# Mutating a nanobody against an Actinomyces DUF6440 protein

The target, a DUF6440 domain-containing protein from Actinomyces (possibly just one domain): MFKRKNKTATNDRFETVSRGRVPGTTIQDVVLRDRQTGVCYLLTSWGYGTGLSPLLDAEGKPVVLDDKPATTR

The starting nanobody: QVQLVESGGGLVQAGGSLRLSCAASGFTLSENRARWYRQAPGKEREWVAAIGADDDSTYYADSVKGRFTISRDNAKNTVYLQMNSLKPEDTAVYYCNVLKFESGIPLQSYWGQGTQVTVSA

Co-folded model of the target and the binder:
């Protein structure tokens, strides 16, 4: 049984697509997706710092996931 | 070392049910969005269902909503697709898919090899 839950915000704008950590470190990486636009972001944390950036491809463009299993309400 | 193996396909009459399984190895399934796709002969692969990473949010294509249920068993590192009220148009090879962040690749898509589902009239 889990408390599942949804993280904190009630607007449901962002969803987790993937998470992991850099091997051999405490650095965590989480890929988030904006449900409205499909644009993905990389959230990373290390110790006392957290950074957020659009997830970019090799050409410097934001990664967009256009498979839309549901719409934001 | 990421591997996805589907199973559970077969031949079934219209109205029947099947449960597909997708066993994952080399990574933790619940930390990554998992999806089912299908491809019928002569058609493009189409999305069927998805289950969210970290939560149990589920999503379905309109053509299967109410008939198919996606679920996950984290202890077995396995995602399932329960297919009820099957129709001949559900005939396809069904593929498991996972999206995973990896260093050097922004978001990698992994596919299983597929399992055939055939629904006879």
């Amino acid at each position: 049984m889990f408390k599942r839950k949804n993280k904190t915000a009630t607007n449901d704008r962002f969803e987790t697509v993937s998470r992991g950590r850099v091997p051999g470190t405490t650095i965590q990486d989480v890929v988030l997706r904006d449900r409205q636009t499909g644009v993905c972001y990389l959230l990373t944390s290390w110790g006392y710092g957290t950074g957020l950036s659009p997830l970019l491809d090799a050409e410097g463009k934001p990664v967009v996931l256009d498979d839309k299993p549901a719409t934001t309400r | 070392q990421v591997q996805l193996v589907e199973s559970g396909g077969g031949l079934v009459q219209a109205g029947g049910s099947l449960r597909l399984s997708c066993a994952a190895s080399g990574f933790t399934l619940s930390e990554n969005r998992a999806r089912w796709y299908r491809q019928a002969p002569g058609k493009e692969r189409e999305w069927v269902a998805a289950i969210g990473a970290d939560d149990d949010s589920t999503y379905y294509a309109d053509s299967v909503k109410g008939r198919f249920t996606i679920s996950r068993d984290n202890a077995k590192n396995t995602v399932y697709l329960q297919m009820n009220s099957l129709k001949p148009e559900d005939t396809a090879v069904y593929y498991c898919n996972v999206l995973k962040f990896e260093s050097g690749i922004p978001l990698q898509s992994y596919w299983g090899q597929g399992t055939q589902v055939t629904v006879s009239a």

The site covered the target's strand residues Glu15 to Arg19, Asp29, Val31, Arg33 and Leu42, plus loop residues including Val22, Arg35, Leu55, Leu65, Asp67 and Ala70. Numbering is sequential along each chain, with no antibody scheme, and all mutations are in the binder. Every structure and binding outcome here was predicted by computer, not measured.

## Candidate 1: P106G

Relative to the starting design, P106G was predicted to bind far better. The start could not be placed reliably on the target, but this variant could, although Gly106 in CDR3 made no lasting contact itself. Replacing rigid proline may have let the loop settle against the target. It became the running best.

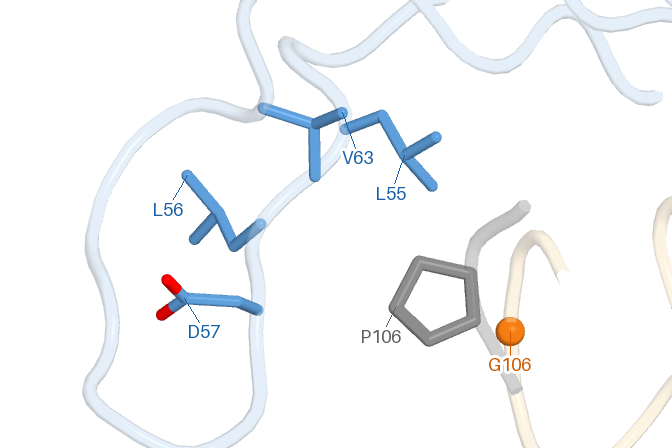
P106G with target Leu55, Leu56, Asp57 and Val63, showing the old side chain in gray, the new in orange and the target's residues in blue. Here and below, any dashes link polar atoms that lie close in one sampled model; the discussion ignores those that don't recur across predictions.

## Candidate 2: K100D

For K100D, the predicted call was sharply reduced binding. Lys100 in CDR3 had only grazed target Ser18, yet a short acidic side chain left no dependable pose. So light a contact did not explain the loss. Lysine stayed.

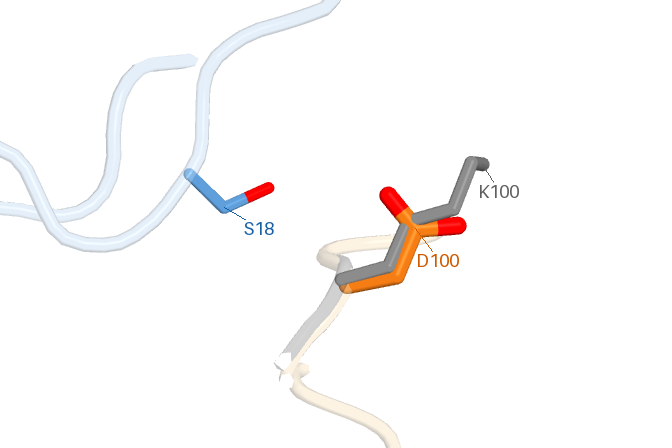
K100D with target Ser18.

## Candidate 3: S103T

With S103T, the target was expected to be held about equally tightly. Ser103 in CDR3 had brushed target Val22 and Asp29, whereas threonine packed against the valine and hydrogen-bonded to the aspartate. The closer fit brought no clear benefit, so serine remained.

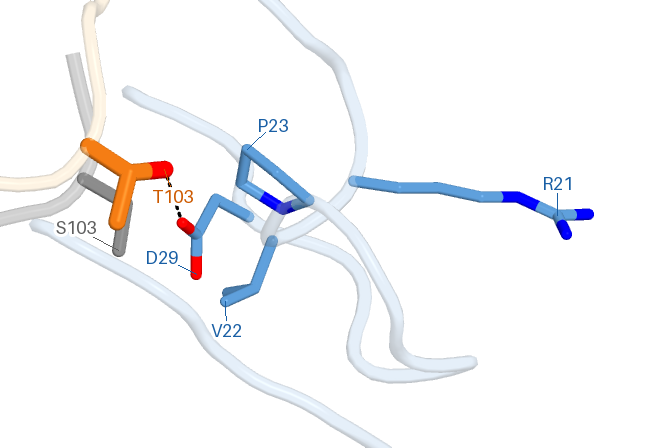
S103T with target Arg21, Val22, Pro23 and Asp29.

## Candidate 4: D55G/L107Y

Variant D55G/L107Y showed a large loss in predicted affinity. Asp55 in CDR2 had formed a salt bridge with target Arg35, and Leu107 in CDR3 had rested on target Val17, Val31 and Leu55. The variant had no reliable pose and was dropped. The missing charge, a bulky tyrosine crowding the hydrophobic patch, or both could have been responsible.

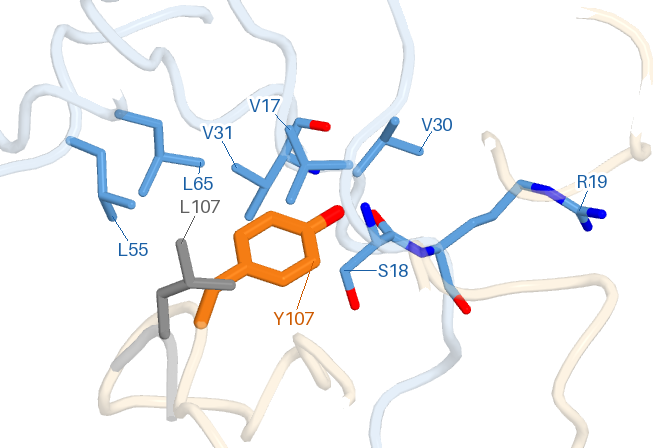
L107Y, laid onto the earlier design's pose, with target residues including Val17, Val31, Leu55 and Leu65.

## Candidate 5: F101Y

Modelled binding of F101Y was on par with the running best. Like Phe101, tyrosine at this CDR3 position made a backbone hydrogen bond to target Ser18 and lay against target Asp29, Val31, Leu42 and Leu55. The hydroxyl seemed tolerated but added nothing, and phenylalanine stayed.

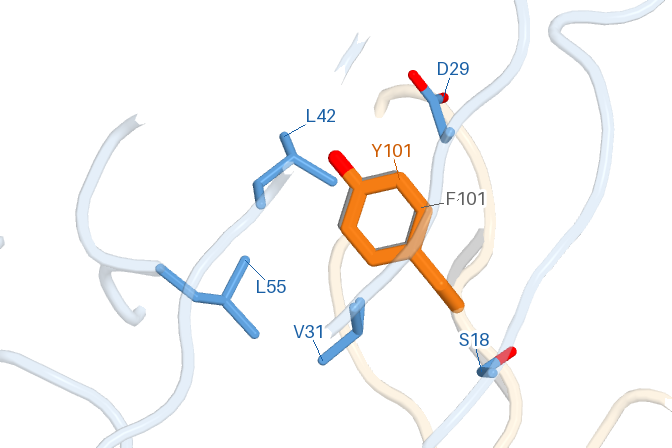
F101Y with target Ser18, Asp29, Val31, Leu42 and Leu55.

## Candidate 6: K100S

Against the running best, K100S was predicted to bind far worse. Lysine's light touch on target Ser18 again gave way to an uncertain pose. Serine is neutral, so aspartate's negative charge was probably not the whole story: lysine's length or positive charge seemed to matter. Lys100 was kept.

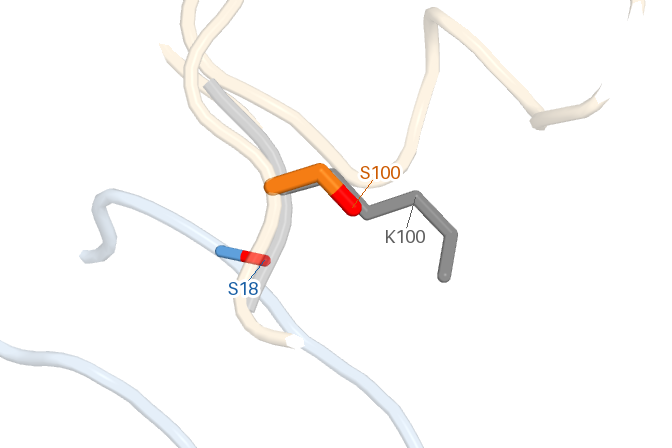
K100S with target Ser18.

## Candidate 7: R33L

The prediction for R33L was reduced binding. The binder's Arg33 in CDR1 had formed salt bridges with target Glu15 and Asp67, despite sitting near the target's own Arg33. Leucine kept the backbone hydrogen bond and packing with target Val17 but lost the salt bridges, and binder Asp54 stopped packing on target Arg19. Attraction to the acids apparently outweighed the nearby like charge, and arginine stayed.

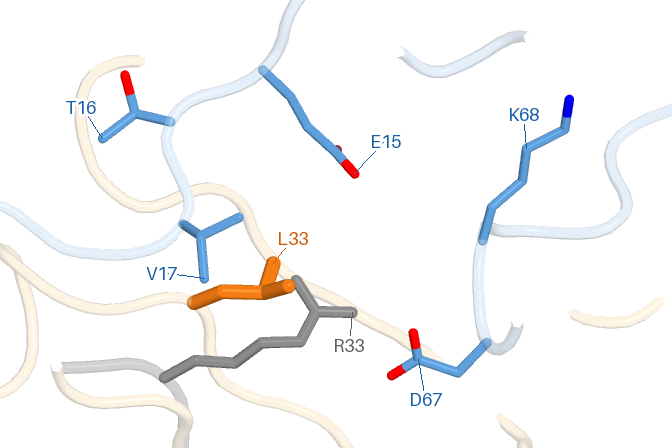
R33L with target Glu15, Thr16, Val17, Asp67 and Lys68.

## Candidate 8: S103N/L107N

With S103N/L107N, the expected hold on the target was far weaker. Ser103's slight contact with target Val22 and Asp29 and Leu107's packing on target Val17, Val31 and Leu55 gave way to no trustworthy pose. A polar amide on that greasy patch was the likelier culprit, though neither mutation was tested alone. Neither was kept.

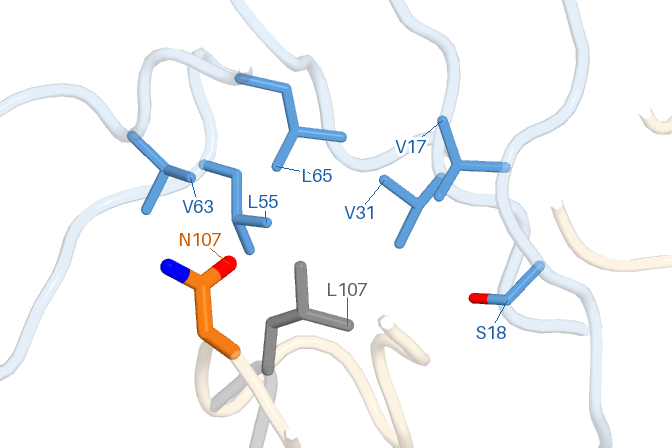
L107N with target residues including Val17, Val31, Leu55 and Leu65.

## Candidate 9: S57D/F101L

Variant S57D/F101L lost predicted affinity. Ser57 in CDR2 had just reached target Arg35, while aspartate formed salt bridges with it and target Lys7 but sat near target Glu15, a like charge. Leu101 kept the contacts with target Ser18, Asp29 and Val31 but no longer reached target Leu42 or Leu55. Lost packing or repulsion may have outweighed the new salt bridges, and the pair was dropped.

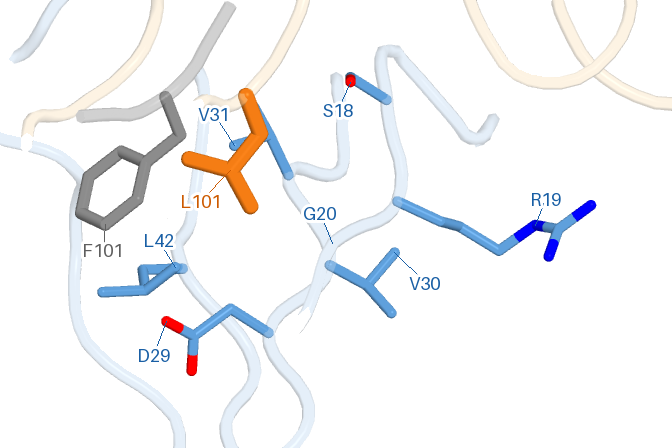
F101L with target residues including Ser18, Asp29, Val31 and Leu42.

## Candidate 10: L99Y

Computed binding of L99Y was weaker than that of the running best. Tyrosine at this CDR3 position packed on target Val17 and Leu65 as leucine had, and binder Asn32 gained packing on target Ser18. However, binder Trp47, Asp55 and Tyr59 lost their respective interactions with target Asp67, Arg35 and Glu15. The larger ring may have nudged the binder out of position, so leucine stayed.

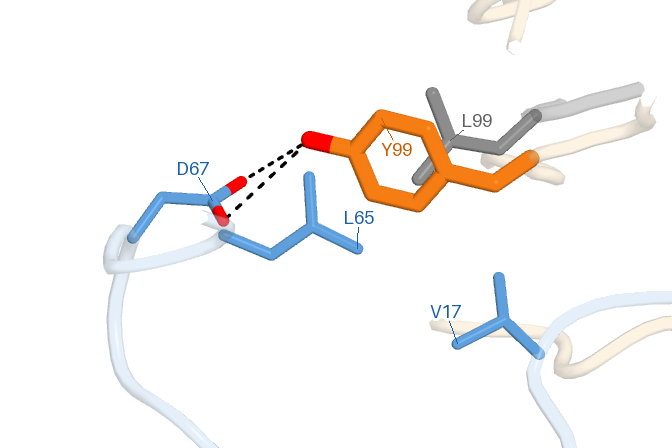
L99Y with target Val17, Leu65 and Asp67.

## Candidate 11: N32H/S103H

Relative to the running best, N32H/S103H was predicted to bind better. His32 in CDR1 kept asparagine's hydrogen bond to target Ser18. His103 packed on target Val22 and hydrogen-bonded to target Asp29, both of which serine had only skimmed. Threonine had done the same without benefit, so these contacts did not fully explain the gain, and neither histidine could be credited alone. Both were carried forward.

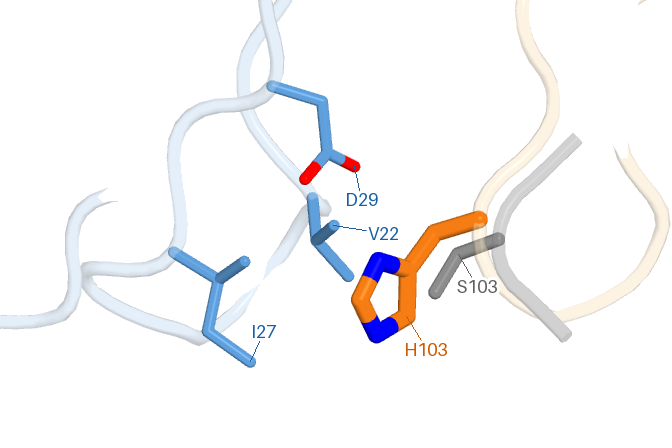
S103H with target Val22, Ile27 and Asp29.

## Candidate 12: R33T/D55W

For R33T/D55W, the predicted call was weaker binding. Thr33 kept the contacts with target Val17 and added a hydrogen bond to its backbone, while binder Ala53 gained a backbone hydrogen bond with target Thr16. But the salt bridges to target Glu15 and Asp67 vanished, and Trp55 found no steady partner where aspartate had paired with target Arg35. The hydrogen bonds apparently could not replace the charge pairs, and the variant was set aside.

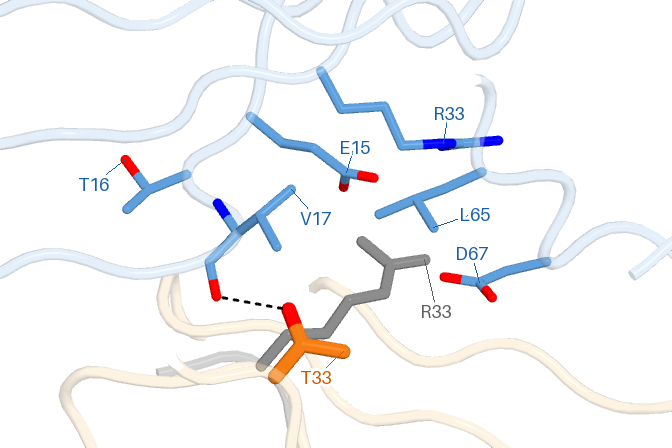
R33T with target residues including Glu15, Val17, Arg33 and Asp67.

## Candidate 13: G52V/D54E

With G52V/D54E, the target was expected to be held more tightly. In CDR2, Val52 packed against target Glu15 where glycine had made no stable contact, and Glu54 kept aspartate's packing and salt bridge with target Arg19. Binder Glu31 lost its salt bridge to that arginine. Elsewhere, binder Arg35 gained packing on target Asp67, and framework Tyr37 hydrogen-bonded to that residue's backbone and packed on target Ala70. The pair may have seated the whole binder more snugly, and it joined the running best.

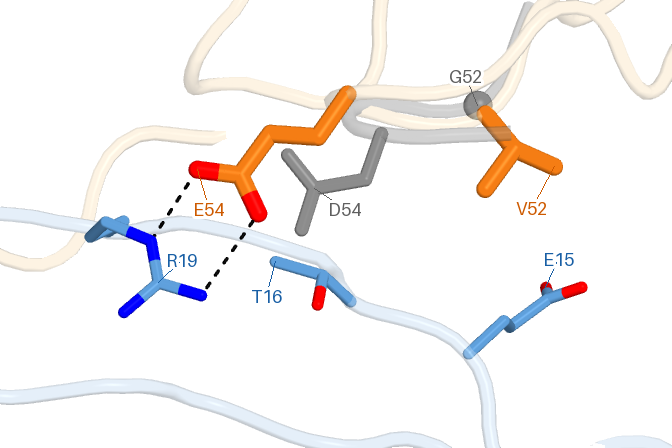
G52V/D54E with target Glu15, Thr16 and Arg19.

## Candidate 14: R35L

Variant R35L came out lower in predicted affinity. The binder's Arg35 in CDR1 had packed and formed a salt bridge with target Asp67, whereas leucine made no lasting contact. Binder Arg33 and Tyr37 also lost their bonds to that aspartate, and the former its packing on target Leu65. New packing by binder Trp47 on target Pro69 and binder Tyr59 on target Asp67 did not compensate. The arginine seemed to anchor a polar network and was retained.

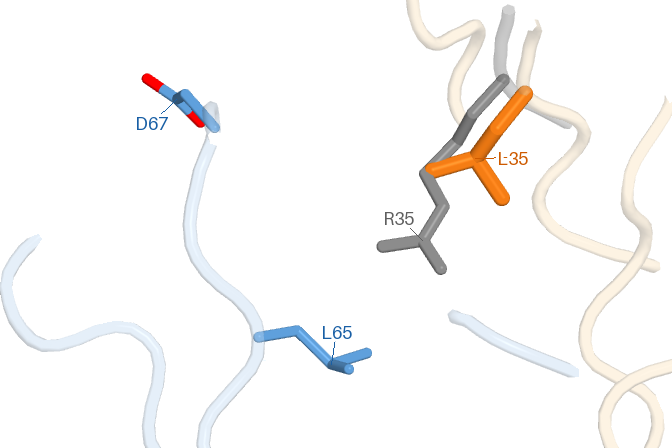
R35L with target Leu65 and Asp67.

## Candidate 15: R33W/L99R

Modelled binding of R33W/L99R was far weaker than that of the running best. Trp33 packed on target Val17, Arg33, Leu65 and Asp67 but could form no salt bridges. Arg99 only brushed target Val17 and Leu65, where leucine had packed. Binder Glu54 gained contact with target Thr16, but binder Tyr37 let go of target Asp67 and Ala70. Removing charge beside acids while adding it beside hydrophobic residues was probably a poor exchange, and it was not kept.

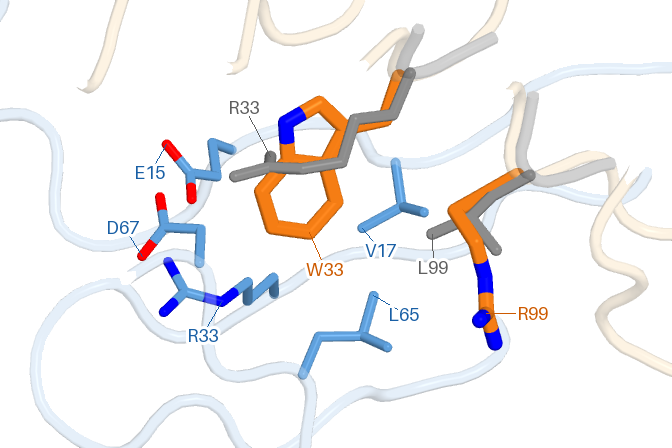
R33W/L99R with target Glu15, Val17, Arg33, Leu65 and Asp67.

## Candidate 16: K100R

Compared with the running best, K100R was predicted to bind about the same. Arginine grazed target Ser18 just as lysine had. Alongside the aspartate and serine results, this suggested a need for a long, positive side chain, for reasons the contacts did not reveal. Lysine remained.

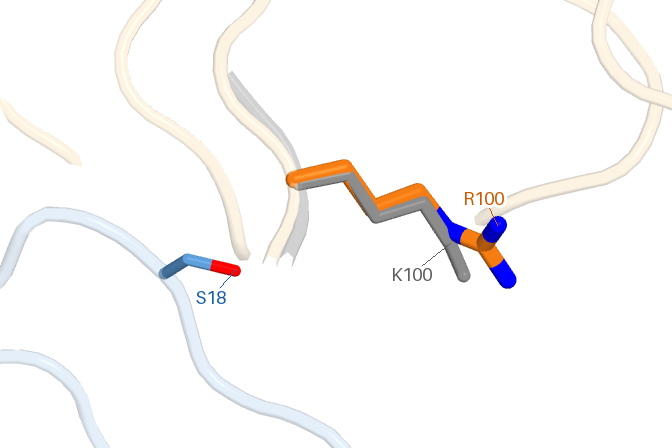
K100R with target Ser18.

## Candidate 17: R33N/V52Y

The prediction for R33N/V52Y was greatly reduced binding, with no dependable pose. Asparagine lacked the charge that had engaged target Glu15 and Asp67, and tyrosine may have been too large for valine's spot against that glutamate. Their effects could not be separated, and neither was adopted.

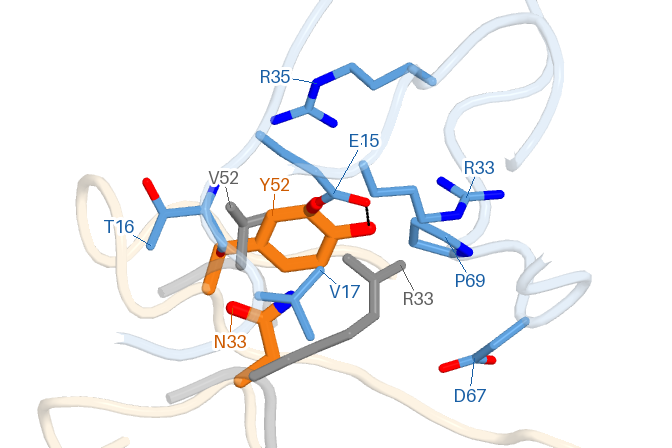
R33N/V52Y with target residues including Glu15, Val17, Arg33 and Asp67.

## The overall best and what the predictions favor

Candidate 13 was the overall best, carrying N32H/G52V/D54E/S103H/P106G. It had a confidently modelled interface and was predicted to bind far better than the start.

Its sequence: QVQLVESGGGLVQAGGSLRLSCAASGFTLSEHRARWYRQAPGKEREWVAAIVAEDDSTYYADSVKGRFTISRDNAKNTVYLQMNSLKPEDTAVYYCNVLKFEHGIGLQSYWGQGTQVTVSA

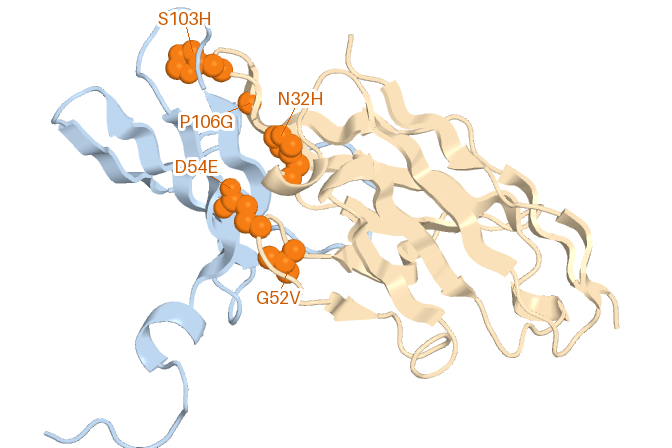
The whole final complex, with the target pale blue, the binder pale orange and side chains that differ from the start as orange spheres.

The predictions favored arginines at binder positions 33 and 35, facing the target's acidic Glu15 and Asp67, with an acid at position 54 opposite target Arg19. Binder Tyr37 and Tyr59 supplied hydrogen bonds around those target acids, and the CDR1 backbone paired with the target strand at Val17 and Arg19.

For the target's hydrophobic patch of Val17, Val31, Leu42, Leu55 and Leu65, they favored leucines at binder positions 99 and 107 and an aromatic ring at 101. CDR3 also did best with glycine at 106 and lysine or arginine at 100, despite little direct contact. His32 with His103, and Val52 with Glu54, were supported only as pairs.

The changes to avoid were replacing either arginine, a short side chain at 100, tyrosine at 99 and proline at 106. Variants with polar or bulkier residues at 107, arginine at 99 or no acid at 55 also fared worse in the predictions, though each carried a second mutation.